# Mutations in a minibinder against a Ferrimonas transcriptional repressor

The target was a transcriptional repressor from Ferrimonas: MQFDALLEQAQQKCHAAGGRLTPKRANVLKTLLMANKPLSAYELLELLNRESDTKIQPMSAYRMLDFLVEMQLAHKLNSANKYVACAHIGCHHHHDAQHFVVCENCGTTQEINIDPQLMTQLQQAVADSDFKLLAPQLELSGLCADCQNKV

The starting minibinder was: GDSEEQEIEDELEDVLEDMADLMMEFLMKMLAEGPDSERVRREFREQFEKQMKKLRELLERRARHRARQ

Structure prediction before any mutation:
């Protein structure tokens, strides 16, 4: 994967929204991309500080992660309070909701598309209980192909 | 455009945010461990010096760039 091309596209996305992908914010995004699994703010902090003379403080990590989520360059997995880089940084299509599958064994995470008709059926089932879905991001647990072979 | 000026401003933003966060963490540790903790004071001094070096270098770089304007 060509990180420079993705980072330039990420910079353009930030610029269009009135923000800046500063060098530290770019490094956070690069670190999420290289992890190939969701990271907590503290896991991210550990990785960033392993290679830096100046220690990044926890407040800085949260602030930079929140920026990346706001710019739709990263997604927060609410069930785990962890973050993953957006699979669609270079895509010009906008997504209203993102859905994920997470391997329980290795943590590998994939963003998935769900048929809108299936989402409508889910919303109807929830409405039968007098609930309204507000932000129906699905986070589904499973086993990736590699981890299925370890059963 | 002035892309070098923007690059310098982006790096300054990062350094200034880091320094603010460093100061806050130092204050919280001093409240928790007391003002006499040599470990906390040493850690702060070391990180603050590194950040001040970065800040001085960026300000000098900005001054040189503006002098060429």
């Amino acid at each position: 994967m060509q990180f420079d091309a993705l980072l330039e596209q990420a910079q353009q996305k930030c610029h269009a929204a009135g923000g800046r992908l500063t060098p530290k914010r770019a490094n956070v995004l690069k670190t999420l991309l290289m992890a190939n699994k969701p990271l907590s703010a503290y896991e991210l902090l550990e990785l960033l500080n392993r290679e830096s003379d100046t220690k990044i403080q926890p407040m800085s990590a949260y602030r930079m992660l929140d920026f990346l989520v706001e710019m739709q360059l990263a997604h927060k997995l609410n069930s785990a309070n962890k973050y993953v880089a957006c699979a669609h940084i270079g895509c010009h299509h906008h997504h209203d909701a993102q859905h994920f599958v997470v391997c329980e064994n290795c943590g590998t995470t994939q963003e998935i598309n769900i048929d809108p008709q299936l989402m409508t059926q889910l919303q109807q089932a929830v409405a039968d209980s007098d609930f309204k879905l507000l932000a129906p991001q699905l986070e589904l647990s499973g086993l990736c192909a590699d981890c299925q072979n370890k059963v | 455009g002035d892309s070098e000026e923007q690059e310098i401003e982006d790096e300054l933003e990062d350094v200034l945010e880091d320094m603010a966060d460093l100061m806050m963490e130092f204050l919280m540790k001093m409240l928790a461990e007391g003002p006499d903790s040599e470990r906390v004071r040493r850690e702060f001094r070391e990180q603050f010096e590194k950040q001040m070096k970065k800040l001085r270098e960026l300000l000098e770089r900005r001054a040189r760039h503006r002098a060429r304007q």

All structures and outcomes described here were predicted by a model, and none was measured experimentally.

1. With p.Lys50Leu, predicted binding was essentially unchanged. In binder helix 2, Lys50 had hydrogen-bonded to the backbone of target Asp53 and rested against target Thr54. Leucine lost the bond but touched both residues, suggesting that nonpolar contact could stand in for it. The starting design was retained.

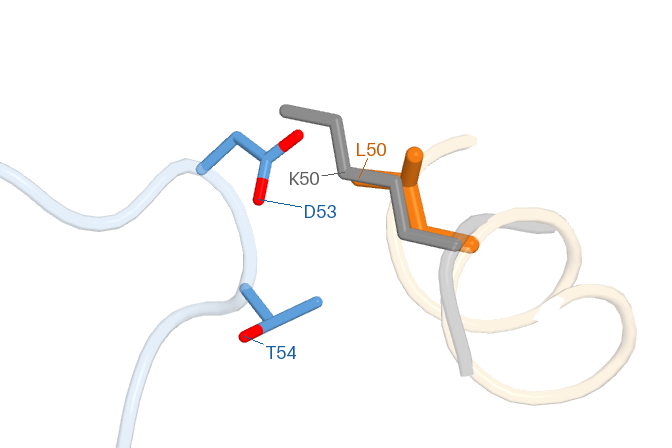
The p.Lys50Leu site, with the old side chain in gray, the new one in orange, and target Asp53 and Thr54 in blue. The close-ups each come from a single predicted structure, whose polar contacts are dashed; the text goes by what most predictions agree on, which may be fewer bonds.

2. The double mutant p.Gln51His/p.Lys54Glu ranked far higher and became the best design so far. Both original helix 2 residues had only grazed target Thr54, whereas histidine packed against it and glutamate hydrogen-bonded to it. Binder Asp18 also gained a salt bridge to target Arg63. Closer engagement of the target loop probably helped, although neither mutation could be credited alone.

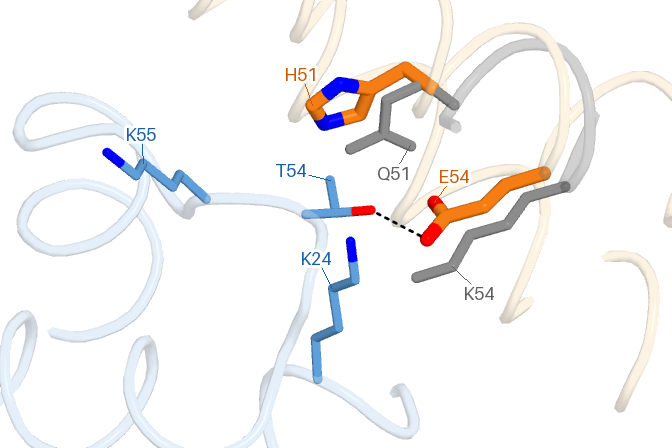
The p.Gln51His/p.Lys54Glu sites with target Lys24, Thr54 and Lys55.

3. Predicted affinity decreased sharply with p.Glu46Arg, which was dropped. Glu46, in binder helix 2, had made no lasting target contact, but arginine placed a positive charge near target Lys55. Helix 1 contacts also shifted, and binder Glu13 lost its salt bridge to target Arg25. Repulsion was a likely cause, even from a position outside the original contacts.

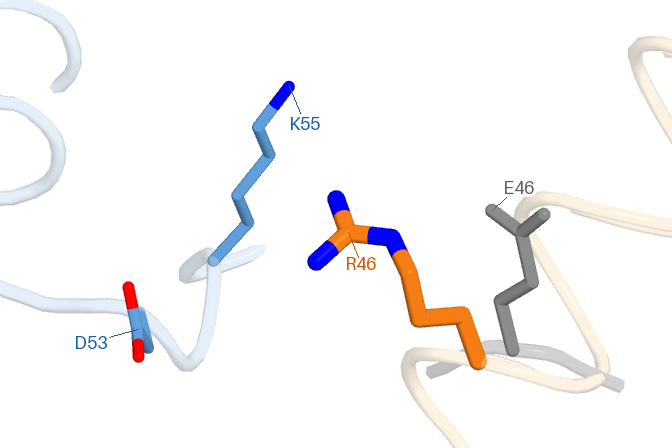
The p.Glu46Arg site with target Asp53 and Lys55.

4. The mutant p.Glu11Lys/p.Glu13Phe ranked about level with the best design so far and was not kept. In binder helix 1, Lys11 lay against target Pro23 as glutamate had. Binder Phe13 exchanged a salt bridge to target Arg25 for packing against that arginine and target Thr22. The bridge appeared replaceable, unless the mutations offset each other.

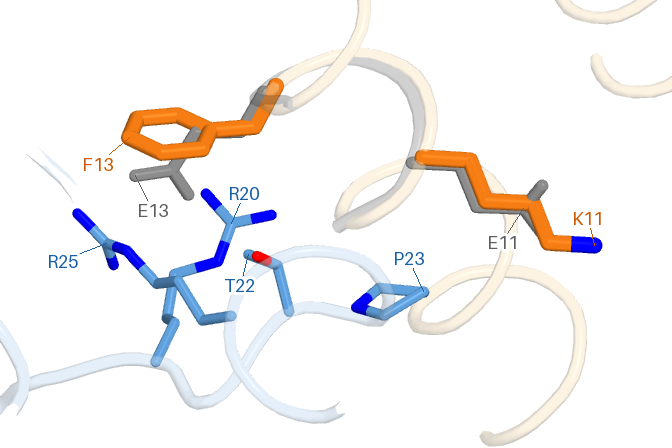
The p.Glu11Lys/p.Glu13Phe sites with target Arg20, Thr22, Pro23 and Arg25.

5. Combining p.Glu11Lys/p.Asp21Ser reduced predicted binding, and neither was carried forward. Binder Lys11 again touched target Pro23. Further along helix 1, Ser21 hydrogen-bonded to target Ser60 and Arg63 but lacked aspartate's salt bridge to Arg63 and its contact with target Met59. Binder Glu17 and Asp18 also lost their bridges to that arginine. The missing charge at position 21 was a plausible cause, though serine was not tested alone.

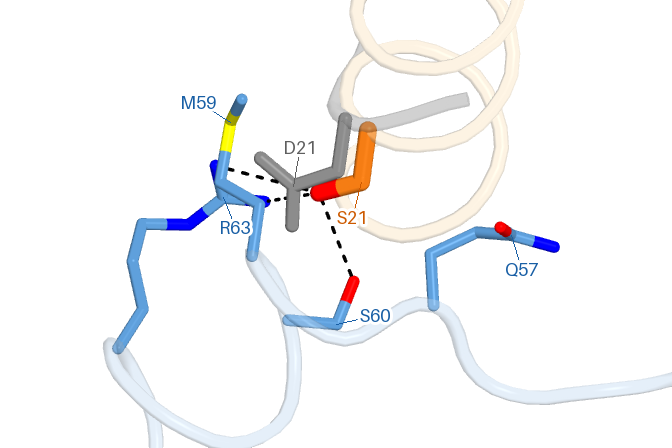
The p.Asp21Ser site with target Gln57, Met59, Ser60 and Arg63.

6. The p.Asp10Gln mutant was expected to be a weaker binder and was set aside. Asp10, in binder helix 1, had formed a salt bridge with target Arg20. Neutral glutamine touched target Arg20, Thr22 and Arg25 without replacing that charge pair, and binder Asp14 lost its hold on target Lys24. New contacts nearby apparently did not compensate.

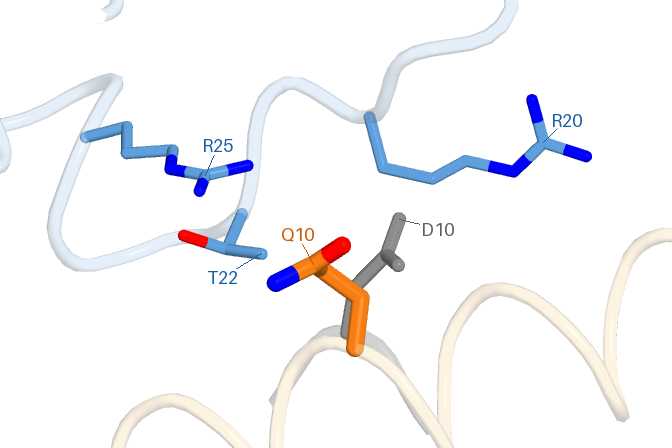
The p.Asp10Gln site with target Arg20, Thr22 and Arg25, the earlier binder superimposed on the new pose.

7. The charge reversal p.Glu17Arg ranked lower and was discarded. From binder helix 1, Glu17 had formed salt bridges with target Arg25 and Arg63. Arginine still touched Arg63, but now brought like charges together. Replacing attraction with repulsion in this basic patch probably explained the decline.

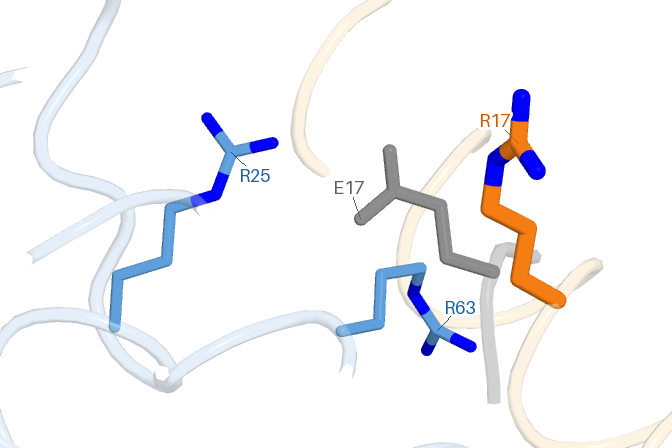
The p.Glu17Arg site with target Arg25 and Arg63.

8. With p.Glu54Ile, predicted affinity decreased, so glutamate stayed in binder helix 2. Isoleucine could not reproduce its hydrogen bond to target Thr54 and made only glancing contact, much like the original lysine. This suggested that the position benefited from a side chain able to accept a hydrogen bond.

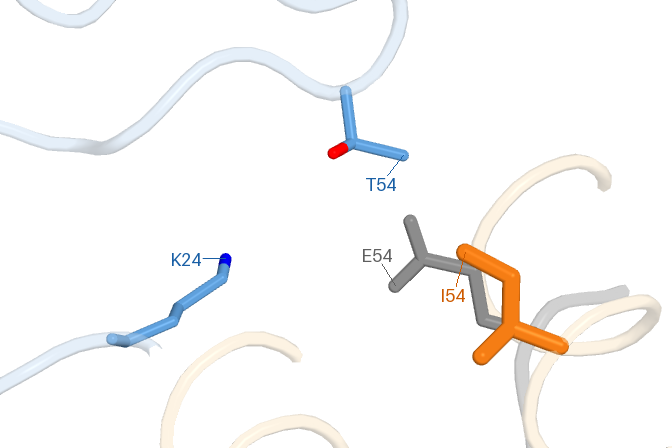
The p.Glu54Ile site with target Lys24 and Thr54.

9. The mutant p.Asp18Tyr ranked far lower and was rejected. Asp18, in binder helix 1, had paired with target Lys24 and Arg63 while hydrogen-bonding to target Ser60. The mutant could not be placed reliably on the target, so its contacts were unknown. A bulky neutral ring presumably suited this charged site poorly.

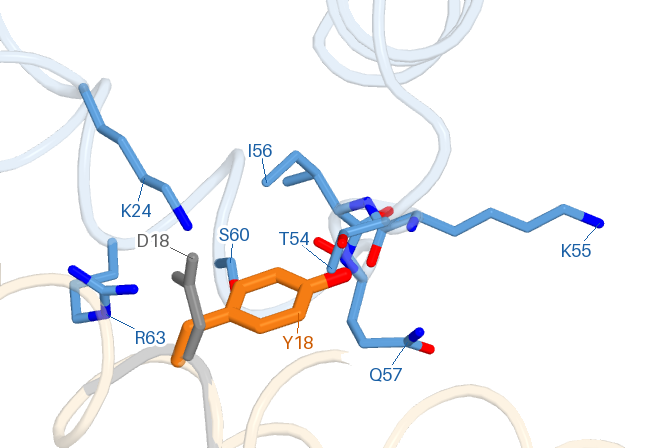
The p.Asp18Tyr mutant superimposed on the earlier pose, with target residues including Lys24, Ser60 and Arg63.

10. Predicted binding was greatly reduced by p.Leu22Asn, which was not retained. Leu22, in binder helix 1, had packed against target Gln57, which the polar asparagine scarcely reached. In helix 2, binder Lys50 lost its bond to the target Asp53 backbone, and binder His51 lost contact with target Thr54. Leucine may have helped seat both helices against this loop.

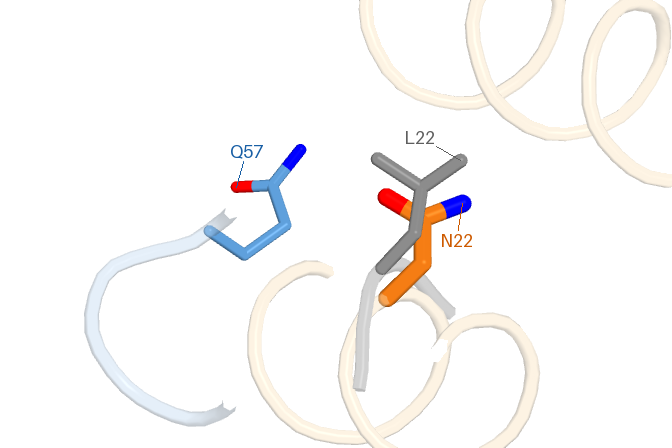
The p.Leu22Asn site with target Gln57.

11. The p.Asp10Thr mutant was expected to be a much weaker binder and was dropped. Threonine touched target Arg20 and Thr22, but the salt bridge to Arg20 disappeared, and binder Asp14 again disengaged from target Lys24. Since glutamine and threonine differ in shape yet both ranked lower, negative charge seemed to be what this position needed.

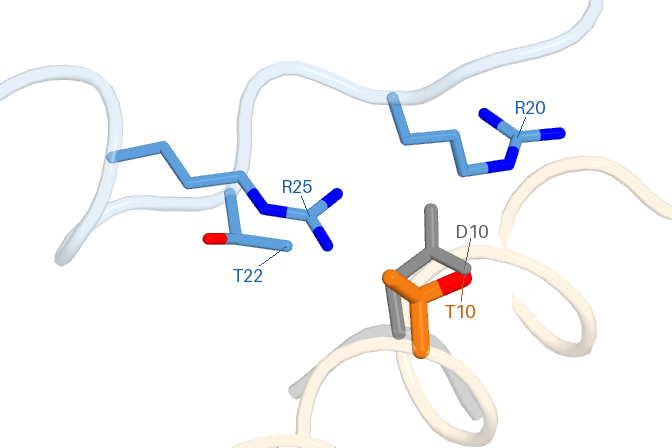
The p.Asp10Thr site with target Arg20, Thr22 and Arg25, the earlier binder superimposed on the new pose.

12. Introducing p.Gln6Met decreased predicted affinity, so glutamine remained. Near the start of binder helix 1, Gln6 had lain against target Arg20, whereas methionine only brushed it. A polar amide may have been a better neighbor for the charged arginine than a hydrophobic side chain.

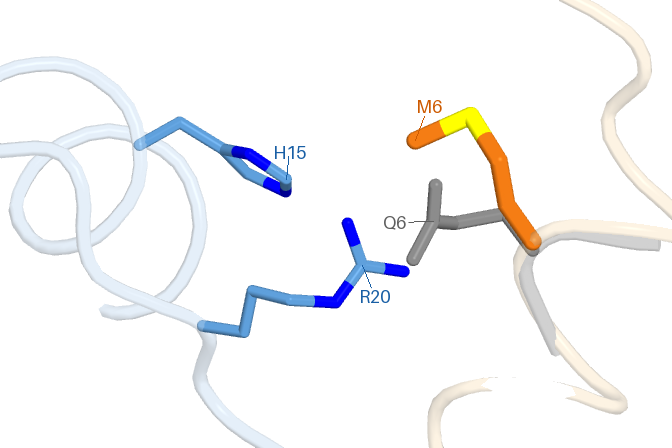
The p.Gln6Met site with target His15 and Arg20.

13. With p.Glu11Ala, predicted binding was improved, giving a new best design so far. Alanine gave up most of glutamate's contact with target Pro23, while binder Lys50 gained contact with target Thr54. These changes did not clearly explain the result. Alanine's strong preference for helices may have steadied binder helix 1.

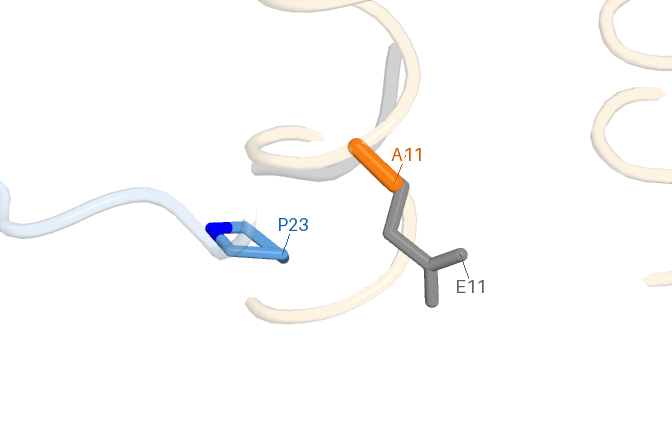
The p.Glu11Ala site with target Pro23.

14. The p.Val15Glu mutant was expected to be a stronger binder and became the best design so far. Val15, in binder helix 1, had no persistent target contact, but glutamate formed a salt bridge with target Lys24. Binder Gln47 and His51 gained hydrogen bonds to the backbone of target Asp53 and Lys55, respectively. Together these apparently outweighed the loss of the bridge from binder Glu13 to target Arg25.

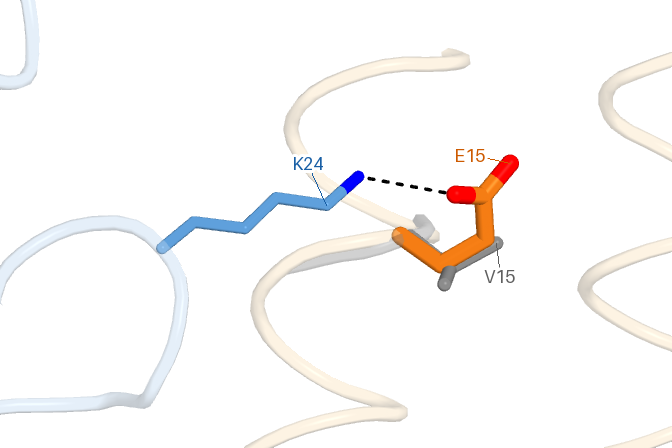
The p.Val15Glu site with target Lys24.

15. For p.Asp21Pro/p.Lys50Arg, predicted affinity decreased steeply, and both were discarded. Binder Pro21 still touched target Met59 and Ser60, but lost the hydrogen bond to Ser60 and the salt bridge to target Arg63. Binder Arg50 touched target Asp53 without bonding to its backbone. Proline may also have distorted helix 1, though the effects of the two mutations could not be separated.

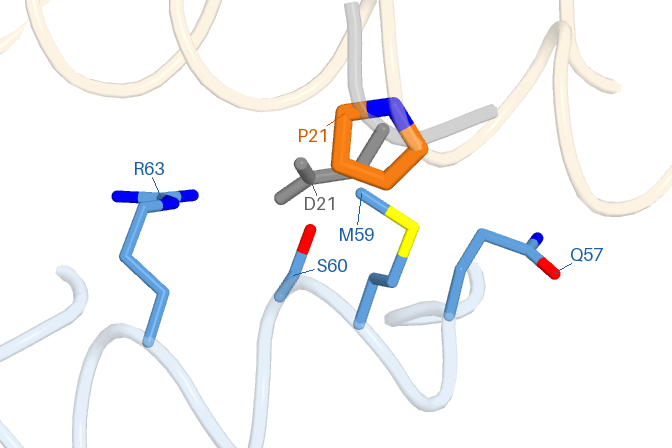
The p.Asp21Pro site with target Gln57, Met59, Ser60 and Arg63.

16. The mutation p.Asp18Asn greatly reduced predicted binding and was not kept. Asparagine preserved the hydrogen bond to target Ser60 but lost the salt bridges to target Lys24 and Arg63. Neighboring binder Glu17 also lost its bridges to target Arg25 and Arg63. Because asparagine is about the size of aspartate, this pointed to charge, which tyrosine had also removed, as the key requirement.

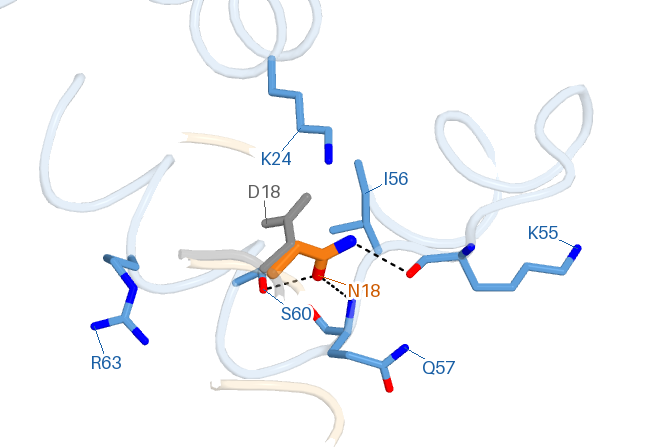
The p.Asp18Asn site with target residues including Lys24, Ser60 and Arg63.

17. The mutant p.Leu22Ile ranked far lower, so leucine stayed. Isoleucine still packed against target Gln57, but binder Gln47 lost its bond to the target Asp53 backbone, and binder Lys50 lost contact with target Thr54. As with asparagine, helix 2 contacts suffered, suggesting that leucine's shape mattered beyond its hydrophobicity.

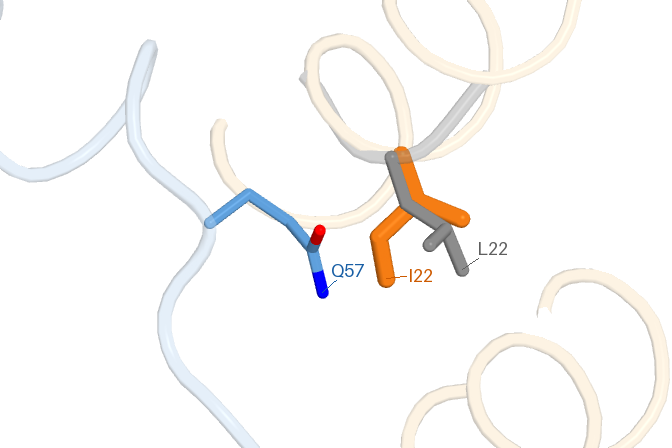
The p.Leu22Ile site with target Gln57.

The best design overall was mutant 14, which carried p.Glu11Ala/p.Val15Glu/p.Gln51His/p.Lys54Glu and ranked far higher than the starting design, with a confidently predicted interface.

Its sequence was: GDSEEQEIEDALEDELEDMADLMMEFLMKMLAEGPDSERVRREFREQFEKHMKELRELLERRARHRARQ

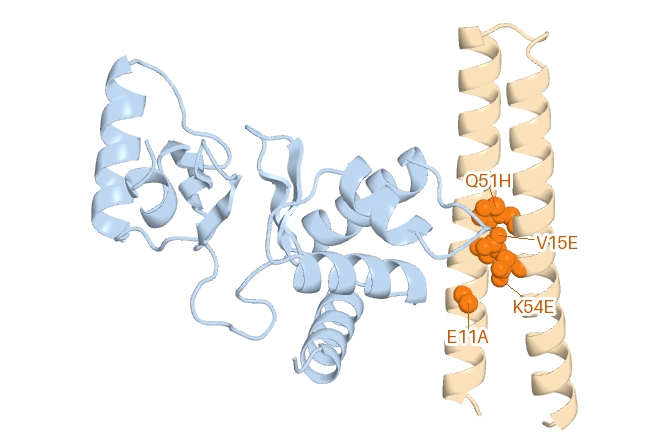
The final complex, with the target in pale blue, the binder in pale orange and the mutated side chains as orange spheres.

The predictions favored an acidic face on binder helix 1, matched to the target's basic residues. Binder Asp10 paired with target Arg20, binder Glu15 and Asp18 with target Lys24, binder Glu17 with target Arg25, and binder Glu17, Asp18 and Asp21 with target Arg63. Binder Asp14 added hydrogen bonds to target Thr22 and the Lys24 backbone. Around these charges, the preferred binder residues were glutamine at 6, a small alanine at 11 and leucine at 22, while binder Met24 and Glu25 lay against target Met59.

On helix 2, the predictions favored polar side chains, Gln47, Lys50, His51 and Glu54, along the target loop from Asp53 to Lys55, although leucine was tolerated at binder position 50. They disfavored neutralizing binder Asp10 or Asp18, and probably Asp21, placing arginine at binder positions 17 or 46 near the target's positive charges, using hydrophobic replacements at 6 or 54, and exchanging binder Leu22 even for its isomer.